# Mutating an antibody Fv against the BEN domain of human BEN domain-containing protein 3

The surface this antibody covers is a mostly helical patch on the BEN domain of human BEN domain-containing protein 3. One helix presents charged and polar side chains, then leads into a short loop with exposed backbone, beside several valines and a tyrosine. All structures and binding effects here are computed, and none has been tested experimentally.

Target sequence: VPSPYLLSDKEVREIVQQSLSVGNFAARLLVRLFPELFTAENLRLQYNHSGACNKKQLDPTRLRLIRHYVEAVYPVEKMEEVWHYECIPSIDERCRRPNRKK

Starting Fv: VH: EVQLVESGGGLVQPGRSLRLSCTASGFTFSGYEMSWVRQAPGKGLEWVAEIERKSFNYHTEYAESVKGRFTISRDDSKSIVYLQMNSLRTEDTALYYCTRVDDSSTGRRLLIAFYMDVWGKGTTVTVSS VL: DIQMTQSPSSVSASVGDRVTITCRASQSINNKLNWYQQKPGKAPKLLIYAASSLQSGVPSRFSGSGSGTDFTLTISSLQPEDFASYFCQQEYSLPDTFGGGTKVEME

Folding the sequences together gives this model.
Amino acid sequence: VPSPYLLSDKEVREIVQQSLSVGNFAARLLVRLFPELFTAENLRLQYNHSGACNKKQLDPTRLRLIRHYVEAVYPVEKMEEVWHYECIPSIDERCRRPNRKK
Amino acid sequence: EVQLVESGGGLVQPGRSLRLSCTASGFTFSGYEMSWVRQAPGKGLEWVAEIERKSFNYHTEYAESVKGRFTISRDDSKSIVYLQMNSLRTEDTALYYCTRVDDSSTGRRLLIAFYMDVWGKGTTVTVSS
Amino acid sequence: DIQMTQSPSSVSASVGDRVTITCRASQSINNKLNWYQQKPGKAPKLLIYAASSLQSGVPSRFSGSGSGTDFTLTISSLQPEDFASYFCQQEYSLPDTFGGGTKVEME
Repeated sequence: VPSPYLLSDKEVREIVQQSLSVGNFAARLLVRLFPELFTAENLRLQYNHSGACNKKQLDPTRLRLIRHYVEAVYPVEKMEEVWHYECIPSIDERCRRPNRKK
Repeated sequence: EVQLVESGGGLVQPGRSLRLSCTASGFTFSGYEMSWVRQAPGKGLEWVAEIERKSFNYHTEYAESVKGRFTISRDDSKSIVYLQMNSLRTEDTALYYCTRVDDSSTGRRLLIAFYMDVWGKGTTVTVSS
Repeated sequence: DIQMTQSPSSVSASVGDRVTITCRASQSINNKLNWYQQKPGKAPKLLIYAASSLQSGVPSRFSGSGSGTDFTLTISSLQPEDFASYFCQQEYSLPDTFGGGTKVEME
């Protein structure tokens, strides 16, 4: 039974094609896989990847799924370095951006 | 030397089928997305189909004009990409290029770009009555 | 589908001239624009990817610029081997689409 967070190969291909960088890809997946955080209430502002600095931790299961898609599309030799220095900062920065007001 | 060599083109009547082959050499074939691009006589370039590498589950996409009639496939053990063309029409007449698609970025930022960095010489398909 | 409008369709130029070719997308494609060179009877050759990144082995007289909808390929000083057709290609979304081409020919 597919998880409610699984993306089709077509959807993943479309997202990666439109992404500017691997970090941008991870941030786009954040928006897609954490829809409850990107409503008008700006819940994302309460979160980061680790839960540090008096914030709540992003759901680790969904974060692992983001990493899974990054690894499937970009099987680079230094994936731990890419994840830590490119993907995580982009995810945390995406959480910090507010929604546009009405 | 990195090379792509297409074969299987020819003259066929409308409604018939052809299978194009593209043999790759000089690089690790299984690590690359592959595509077909065609060029009608005196015309521009038209993307036809693509097939991803194994790590992306061999995902395929097709131009609307060929969807349902053409099938792209690959055999990584032989380093060959195929284009099965069924129900051929006169508007399918073209020089068919096999291409390698590089989705790697250069530099430290891991920029994402999809570009056709290697092209074969093409194989001609003529569909006429 | 994203339409790519390329202009001019042809240009007559002399060795040493600056040649400018433009490509316009029907919607924003960010920097997802590639340029190819095609000589008669030959396969296309990649010149520029990501709007402005020069492919390895391509002479520095070739440059690309633009983002969004408007893009330019410039040949700063035309050489004899540069007489060819040039195509832009968007790779923002499928189907990948090409401009109609620009033929650069000797005056």

Binder residues carry HC (heavy chain) or LC (light chain), and unprefixed residues belong to the target. Numbering is sequential along each chain.

## Variant 1: HC p.Gly31Ser, HC p.Leu110Ile, HC p.Ile112Phe

HC Gly31 in CDR-H1 has no steady partner. In CDR-H3, HC Leu110 rests against Val22, Val82 and Glu86, and HC Ile112 against Val16, Ser19, Leu20, Ser21 and Tyr74. Their backbones hydrogen-bond to those of Val22 and Leu20, respectively.

Here serine, isoleucine and phenylalanine are examined together. Predicted binding is greatly diminished, and the starting design remains the running best. No reliable pose emerges, so any explanation is tentative, but the ring may crowd the target loop.

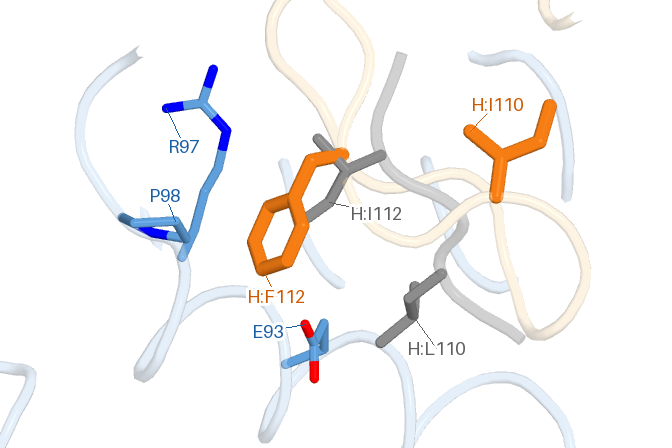
HC p.Ile112Phe and HC p.Leu110Ile are overlaid near Glu93, Arg97 and Pro98, with old side chains gray, new ones orange and target residues blue. The close-ups each come from a single predicted structure, whose polar contacts are dashed; the discussion ignores those that don't recur across predictions.

## Variant 2: HC p.Ile112Asn, LC p.Asn30Trp, LC p.Tyr92His

HC Ile112 lies along the target loop, LC Asn30 in CDR-L1 grazes Gln18 and Leu20, and LC Tyr92 in CDR-L3 leans on Gln18.

For the binder carrying these mutations, modeled association is strongly disfavored relative to the running best. Its placement is uncertain. Polar asparagine may be a poor substitute for isoleucine's nonpolar packing.

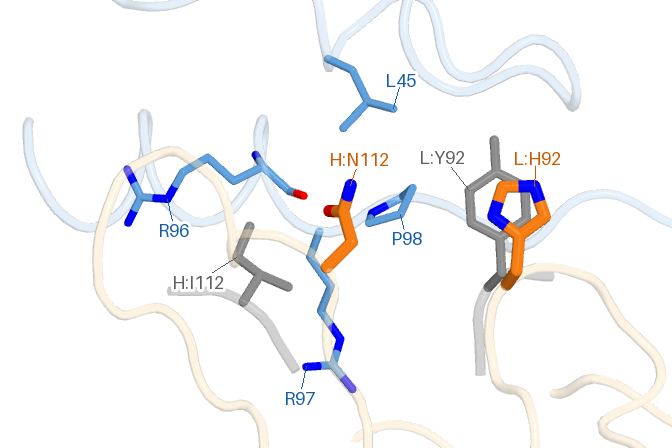
An overlay shows HC p.Ile112Asn and LC p.Tyr92His with Leu45, Arg96, Arg97 and Pro98.

## Variant 3: HC p.Arg108Lys, LC p.Asn30Leu, LC p.Tyr92Asn

HC Arg108 in CDR-H3 makes no lasting contact, while both LC residues border Gln18.

If we introduce lysine, leucine and asparagine, we see much looser predicted binding, with no dependable pose. Losing the tyrosine ring against Gln18 is one plausible cause.

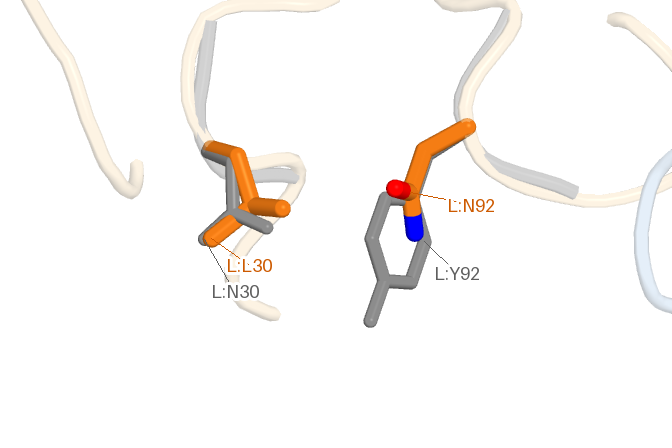
An overlay shows LC p.Tyr92Asn and LC p.Asn30Leu.

## Variant 4: HC p.Ser105Val, HC p.Leu110Phe, LC p.Asp96Tyr

HC Ser105 in CDR-H3 lacks a stable contact, HC Leu110 covers Val22, Val82 and Glu86, and LC Asp96 in CDR-L3 hydrogen-bonds to Gln17.

Here three larger side chains are examined. Predicted binding is slightly enhanced, and this becomes the running best.

HC Val105 now meets Tyr74, HC Phe110 keeps the leucine's contacts, and LC Tyr96 hydrogen-bonds to Arg13. Elsewhere, HC Asn57 gains packing against Asp9, and HC Ile112 against Val22. Fuller coverage of nonpolar surface may help, though no mutation can be credited alone.

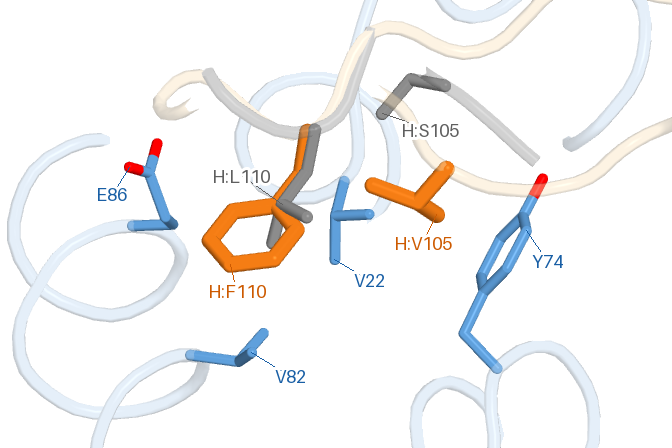
HC p.Leu110Phe and HC p.Ser105Val appear with Val22, Tyr74, Val82 and Glu86.

## Variant 5: HC p.Asp103Trp, LC p.Tyr92Gln

HC Asp103 in CDR-H3 brushes Tyr74, and LC Tyr92 rests on Gln18.

With tryptophan and glutamine in their places, computed association is strongly disfavored. The new contacts are unresolved. The rigid indole may fit poorly, or glutamine may lack tyrosine's broad packing face.

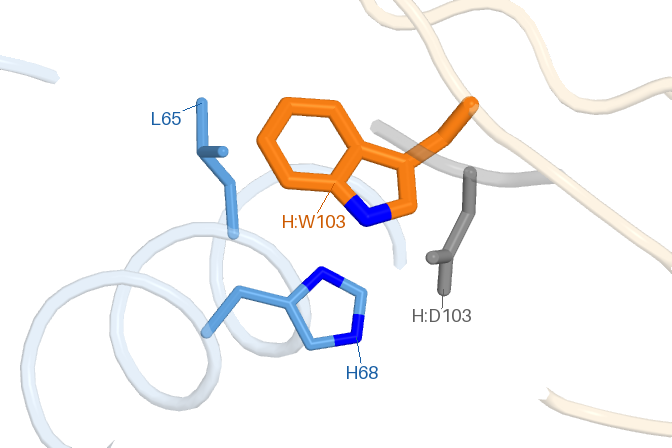
An overlay shows HC p.Asp103Trp with Leu65 and His68.

## Variant 6: HC p.Asn57Ala, LC p.Lys32Leu, LC p.Tyr92Ser

HC Asn57 in CDR-H2 hydrogen-bonds to Asp9. LC Lys32 in CDR-L1 bonds to the backbone of Gln17 and Ser19 and, like LC Tyr92, lies against Gln18.

If we introduce alanine, leucine and serine, we expect far looser binding. The pose is unsettled, but neither alanine nor leucine can supply the old side-chain hydrogen bonds, which probably contributes.

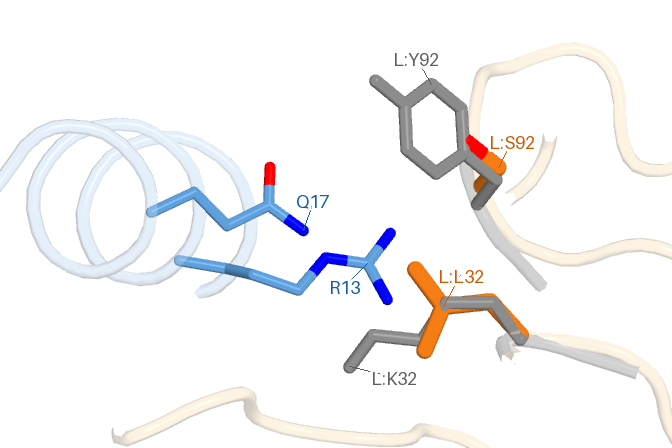
An overlay shows LC p.Lys32Leu and LC p.Tyr92Ser with Arg13 and Gln17.

## Variant 7: HC p.Arg108Gly, HC p.Ile112Phe, LC p.Glu91Tyr

In the running best, HC Arg108 skims Glu86, and HC Ile112 sits among Ser19, Ser21, Val22 and Tyr74. The backbone of LC Glu91 in CDR-L3 bonds to Gln17.

Here a glycine and two aromatics are examined. Modeled binding is sharply diminished, without a trustworthy pose. Added bulk or a more flexible CDR-H3 could be responsible.

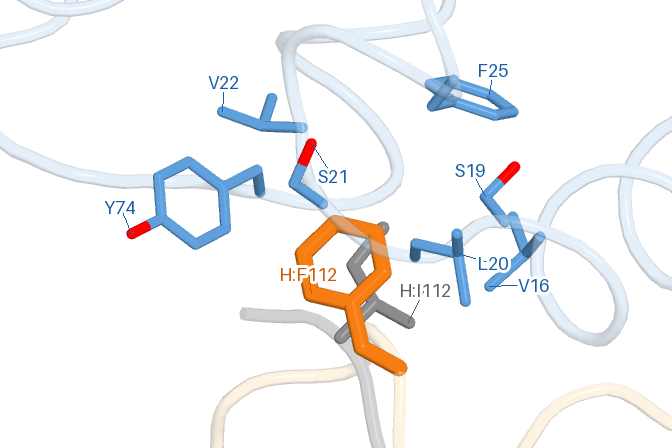
HC p.Ile112Phe appears with Val16, Ser19, Leu20, Val22, Phe25 and Tyr74.

## Variant 8: HC p.Asn57Ser, HC p.Ile112Phe, LC p.Tyr96Glu

HC Asn57 and LC Tyr96 hydrogen-bond to Asp9 and Arg13, respectively, while HC Ile112 pairs with the Leu20 backbone.

For this binder, predicted association falls far below the running best, and its geometry is uncertain. Glutamate could in principle pair with Arg13, but phenylalanine at HC 112 is a recurring suspect.

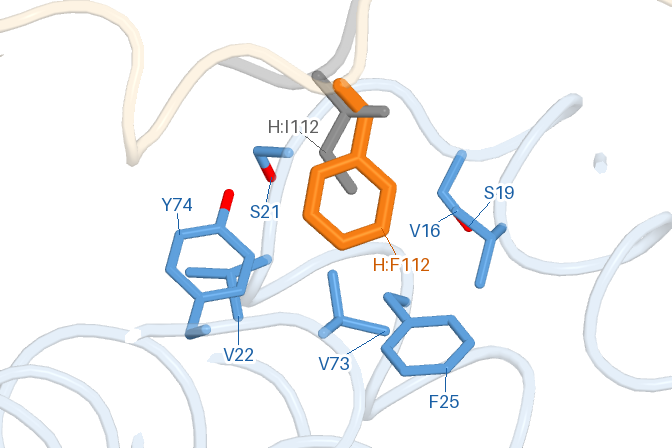
HC p.Ile112Phe appears with Val16, Ser21, Val22, Phe25, Val73 and Tyr74.

## Variant 9: HC p.Phe110Ile, HC p.Ile112Phe, LC p.Leu94Phe

HC Phe110 and HC Ile112 both contact Val22, and LC Leu94 in CDR-L3 just reaches Gln17.

If we swap the two HC side chains and add the LC ring, we see much looser computed binding. No clear pose results. The swap preserves the loop's composition, suggesting that the placement of bulk matters, although the LC mutation clouds the comparison.

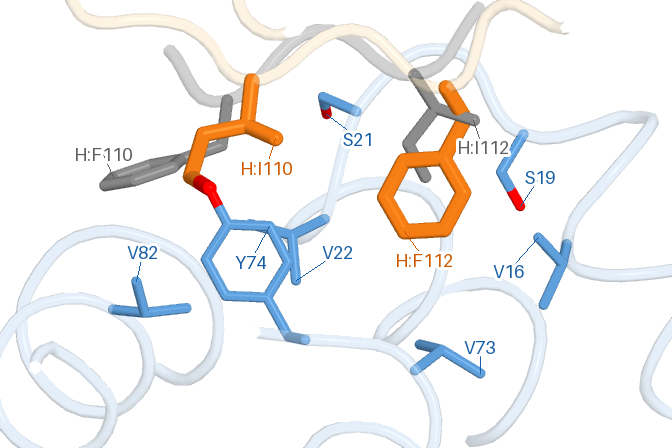
HC p.Ile112Phe and HC p.Phe110Ile appear with Val16, Val22, Tyr74 and Val82.

## Variant 10: HC p.Phe110Ala, LC p.Asn31Ile, LC p.Ser93His

HC Phe110 spans Val22, Val82 and Glu86. LC Asn31 in CDR-L1 lightly touches Leu20, and LC Ser93 in CDR-L3 grazes Gln17 and Gln18.

Here alanine, isoleucine and histidine are examined. Predicted binding is diminished, and the binder cannot be placed reliably. Alanine likely leaves the two valines poorly covered.

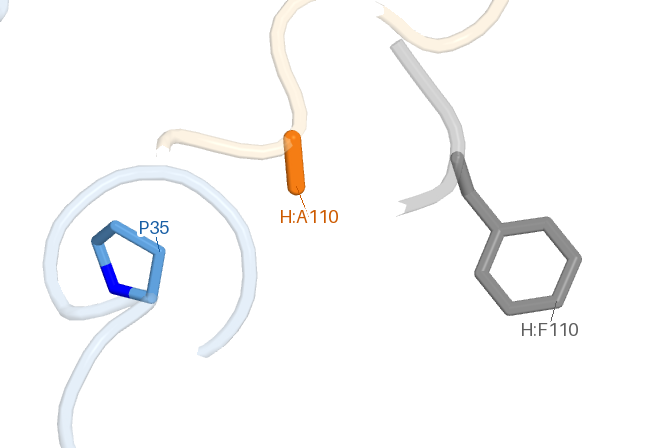
An overlay shows HC p.Phe110Ala with Pro35.

## Variant 11: HC p.Asn57His, HC p.Asp103Trp, LC p.Tyr92Leu

HC Asn57 bonds to Asp9, HC Asp103 skirts Tyr74, and LC Tyr92 contacts Gln18.

For the binder carrying histidine, tryptophan and leucine, modeled association is heavily disfavored, with no convincing pose. As in variant 5, the added indole and the lost tyrosine are both possible causes, now joined by the histidine.

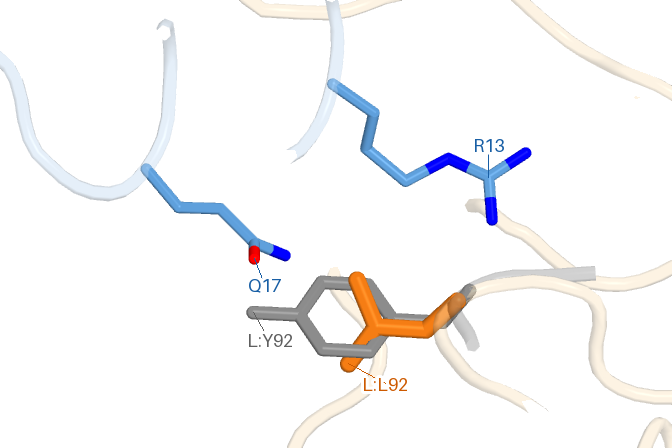
An overlay shows LC p.Tyr92Leu with Arg13 and Gln17.

## Variant 12: HC p.Ile112Leu, LC p.Lys32Tyr

HC Ile112 nestles against the target loop, and LC Lys32 bonds to the backbone of Gln17 and Ser19.

If we introduce leucine and tyrosine, predicted binding is far looser and the contacts are uncertain. Isoleucine's particular branching may matter, or tyrosine may fail to replace lysine's hydrogen bonds.

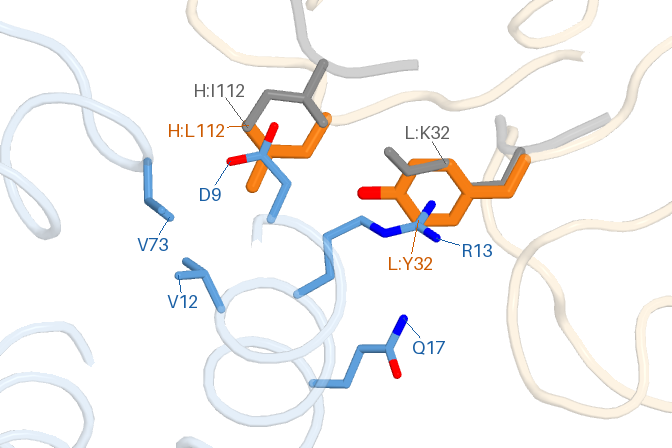
An overlay shows HC p.Ile112Leu and LC p.Lys32Tyr with Asp9, Val12, Arg13, Gln17 and Val73.

## Variant 13: HC p.Glu33Ile, HC p.Asp103Arg, LC p.Glu91Gly

HC Glu33 in CDR-H1 forms a salt bridge with Arg13, HC Asp103 brushes Tyr74, and LC Glu91 bonds to Gln17 through its backbone.

Here the replacement of three acidic residues is examined. Predicted binding is slightly enhanced, and all three mutations carry forward.

HC Arg103 lies against Val73 and hydrogen-bonds to its backbone. LC Gly91 keeps the Gln17 bond, which needs no side chain, while HC Ile33 scarcely reaches Arg13. The arginine's contacts may offset the lost salt bridge, especially with other acidic residues available to Arg13.

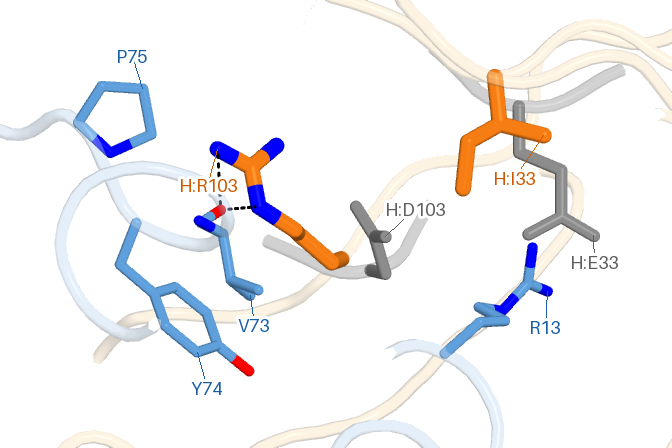
HC p.Asp103Arg and HC p.Glu33Ile appear with Arg13, Val73, Tyr74 and Pro75.

## Variant 14: HC p.Leu111Asp, LC p.Leu94Phe

HC Leu111 in CDR-H3 has only glancing contact with Leu20 and Ser21, as LC Leu94 does with Gln17.

For the binder carrying aspartate and phenylalanine, predicted association is favored over the running best, and both are kept.

LC Phe94 presses against Arg13 and Gln17, while HC Asp111 stays peripheral. LC Asn30 now bonds to the Gln18 backbone, and the LC Tyr92 backbone to Gln17 and Gln18, as LC Lys32 and LC Gly91 lose their Gln17 bonds. The ring plausibly improves the fit along the helix. Its presence here also suggests that variant 9 suffers from its HC swap.

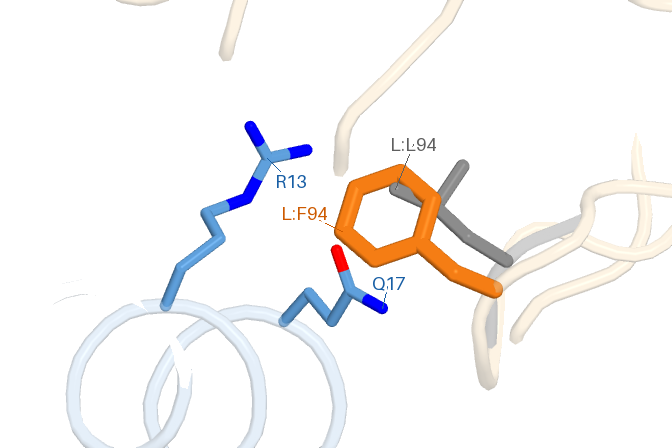
LC p.Leu94Phe appears with Arg13 and Gln17.

## What this target wants from a binder

Variant 14, which includes the mutations of variants 4 and 13, is the overall best. Its predicted binding is far better than the starting design's, with moderate confidence in the modeled interface.

Final Fv: VH: EVQLVESGGGLVQPGRSLRLSCTASGFTFSGYIMSWVRQAPGKGLEWVAEIERKSFNYHTEYAESVKGRFTISRDDSKSIVYLQMNSLRTEDTALYYCTRVDRSVTGRRFDIAFYMDVWGKGTTVTVSS VL: DIQMTQSPSSVSASVGDRVTITCRASQSINNKLNWYQQKPGKAPKLLIYAASSLQSGVPSRFSGSGSGTDFTLTISSLQPEDFASYFCQQGYSFPYTFGGGTKVEME

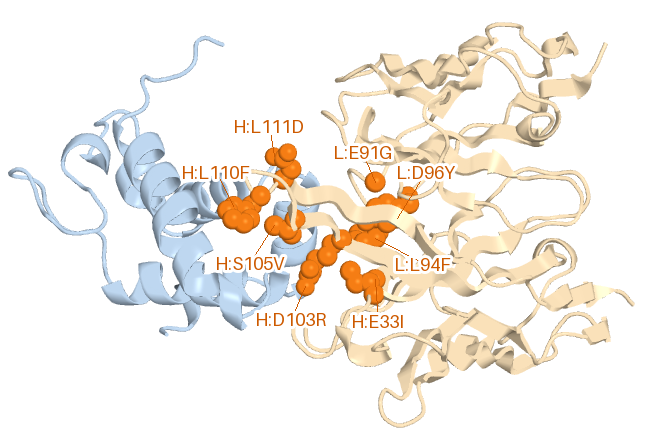
The whole final complex shows the target in pale blue, the binder in pale orange and the mutated side chains as orange spheres.

Around Val22 and Tyr74, the predictions favor a nonpolar CDR-H3 that pairs with the target loop's backbone, with a large hydrophobic residue at HC 110 and isoleucine at HC 112. Nearby, HC Val105 covers Tyr74, HC Arg103 reaches the Val73 backbone, and HC Arg109 pairs with Glu86.

Along the polar helix, they favor acidic partners for basic residues: HC Glu50 and HC Glu52 for Arg13, and framework HC Glu61 for Lys10. Aromatics at HC 114, LC 92, LC 94 and LC 96 engage Arg13, Gln17 and Gln18, while HC Asn57, LC Asn30 and LC Lys32 supply hydrogen bonds.

The predictions most consistently disfavor variants that replace HC Ile112 or LC Tyr92. They also caution against isoleucine or alanine at HC 110 and against losing HC Asn57 or LC Lys32. Because the mutations always come in groups, each preference remains an inference.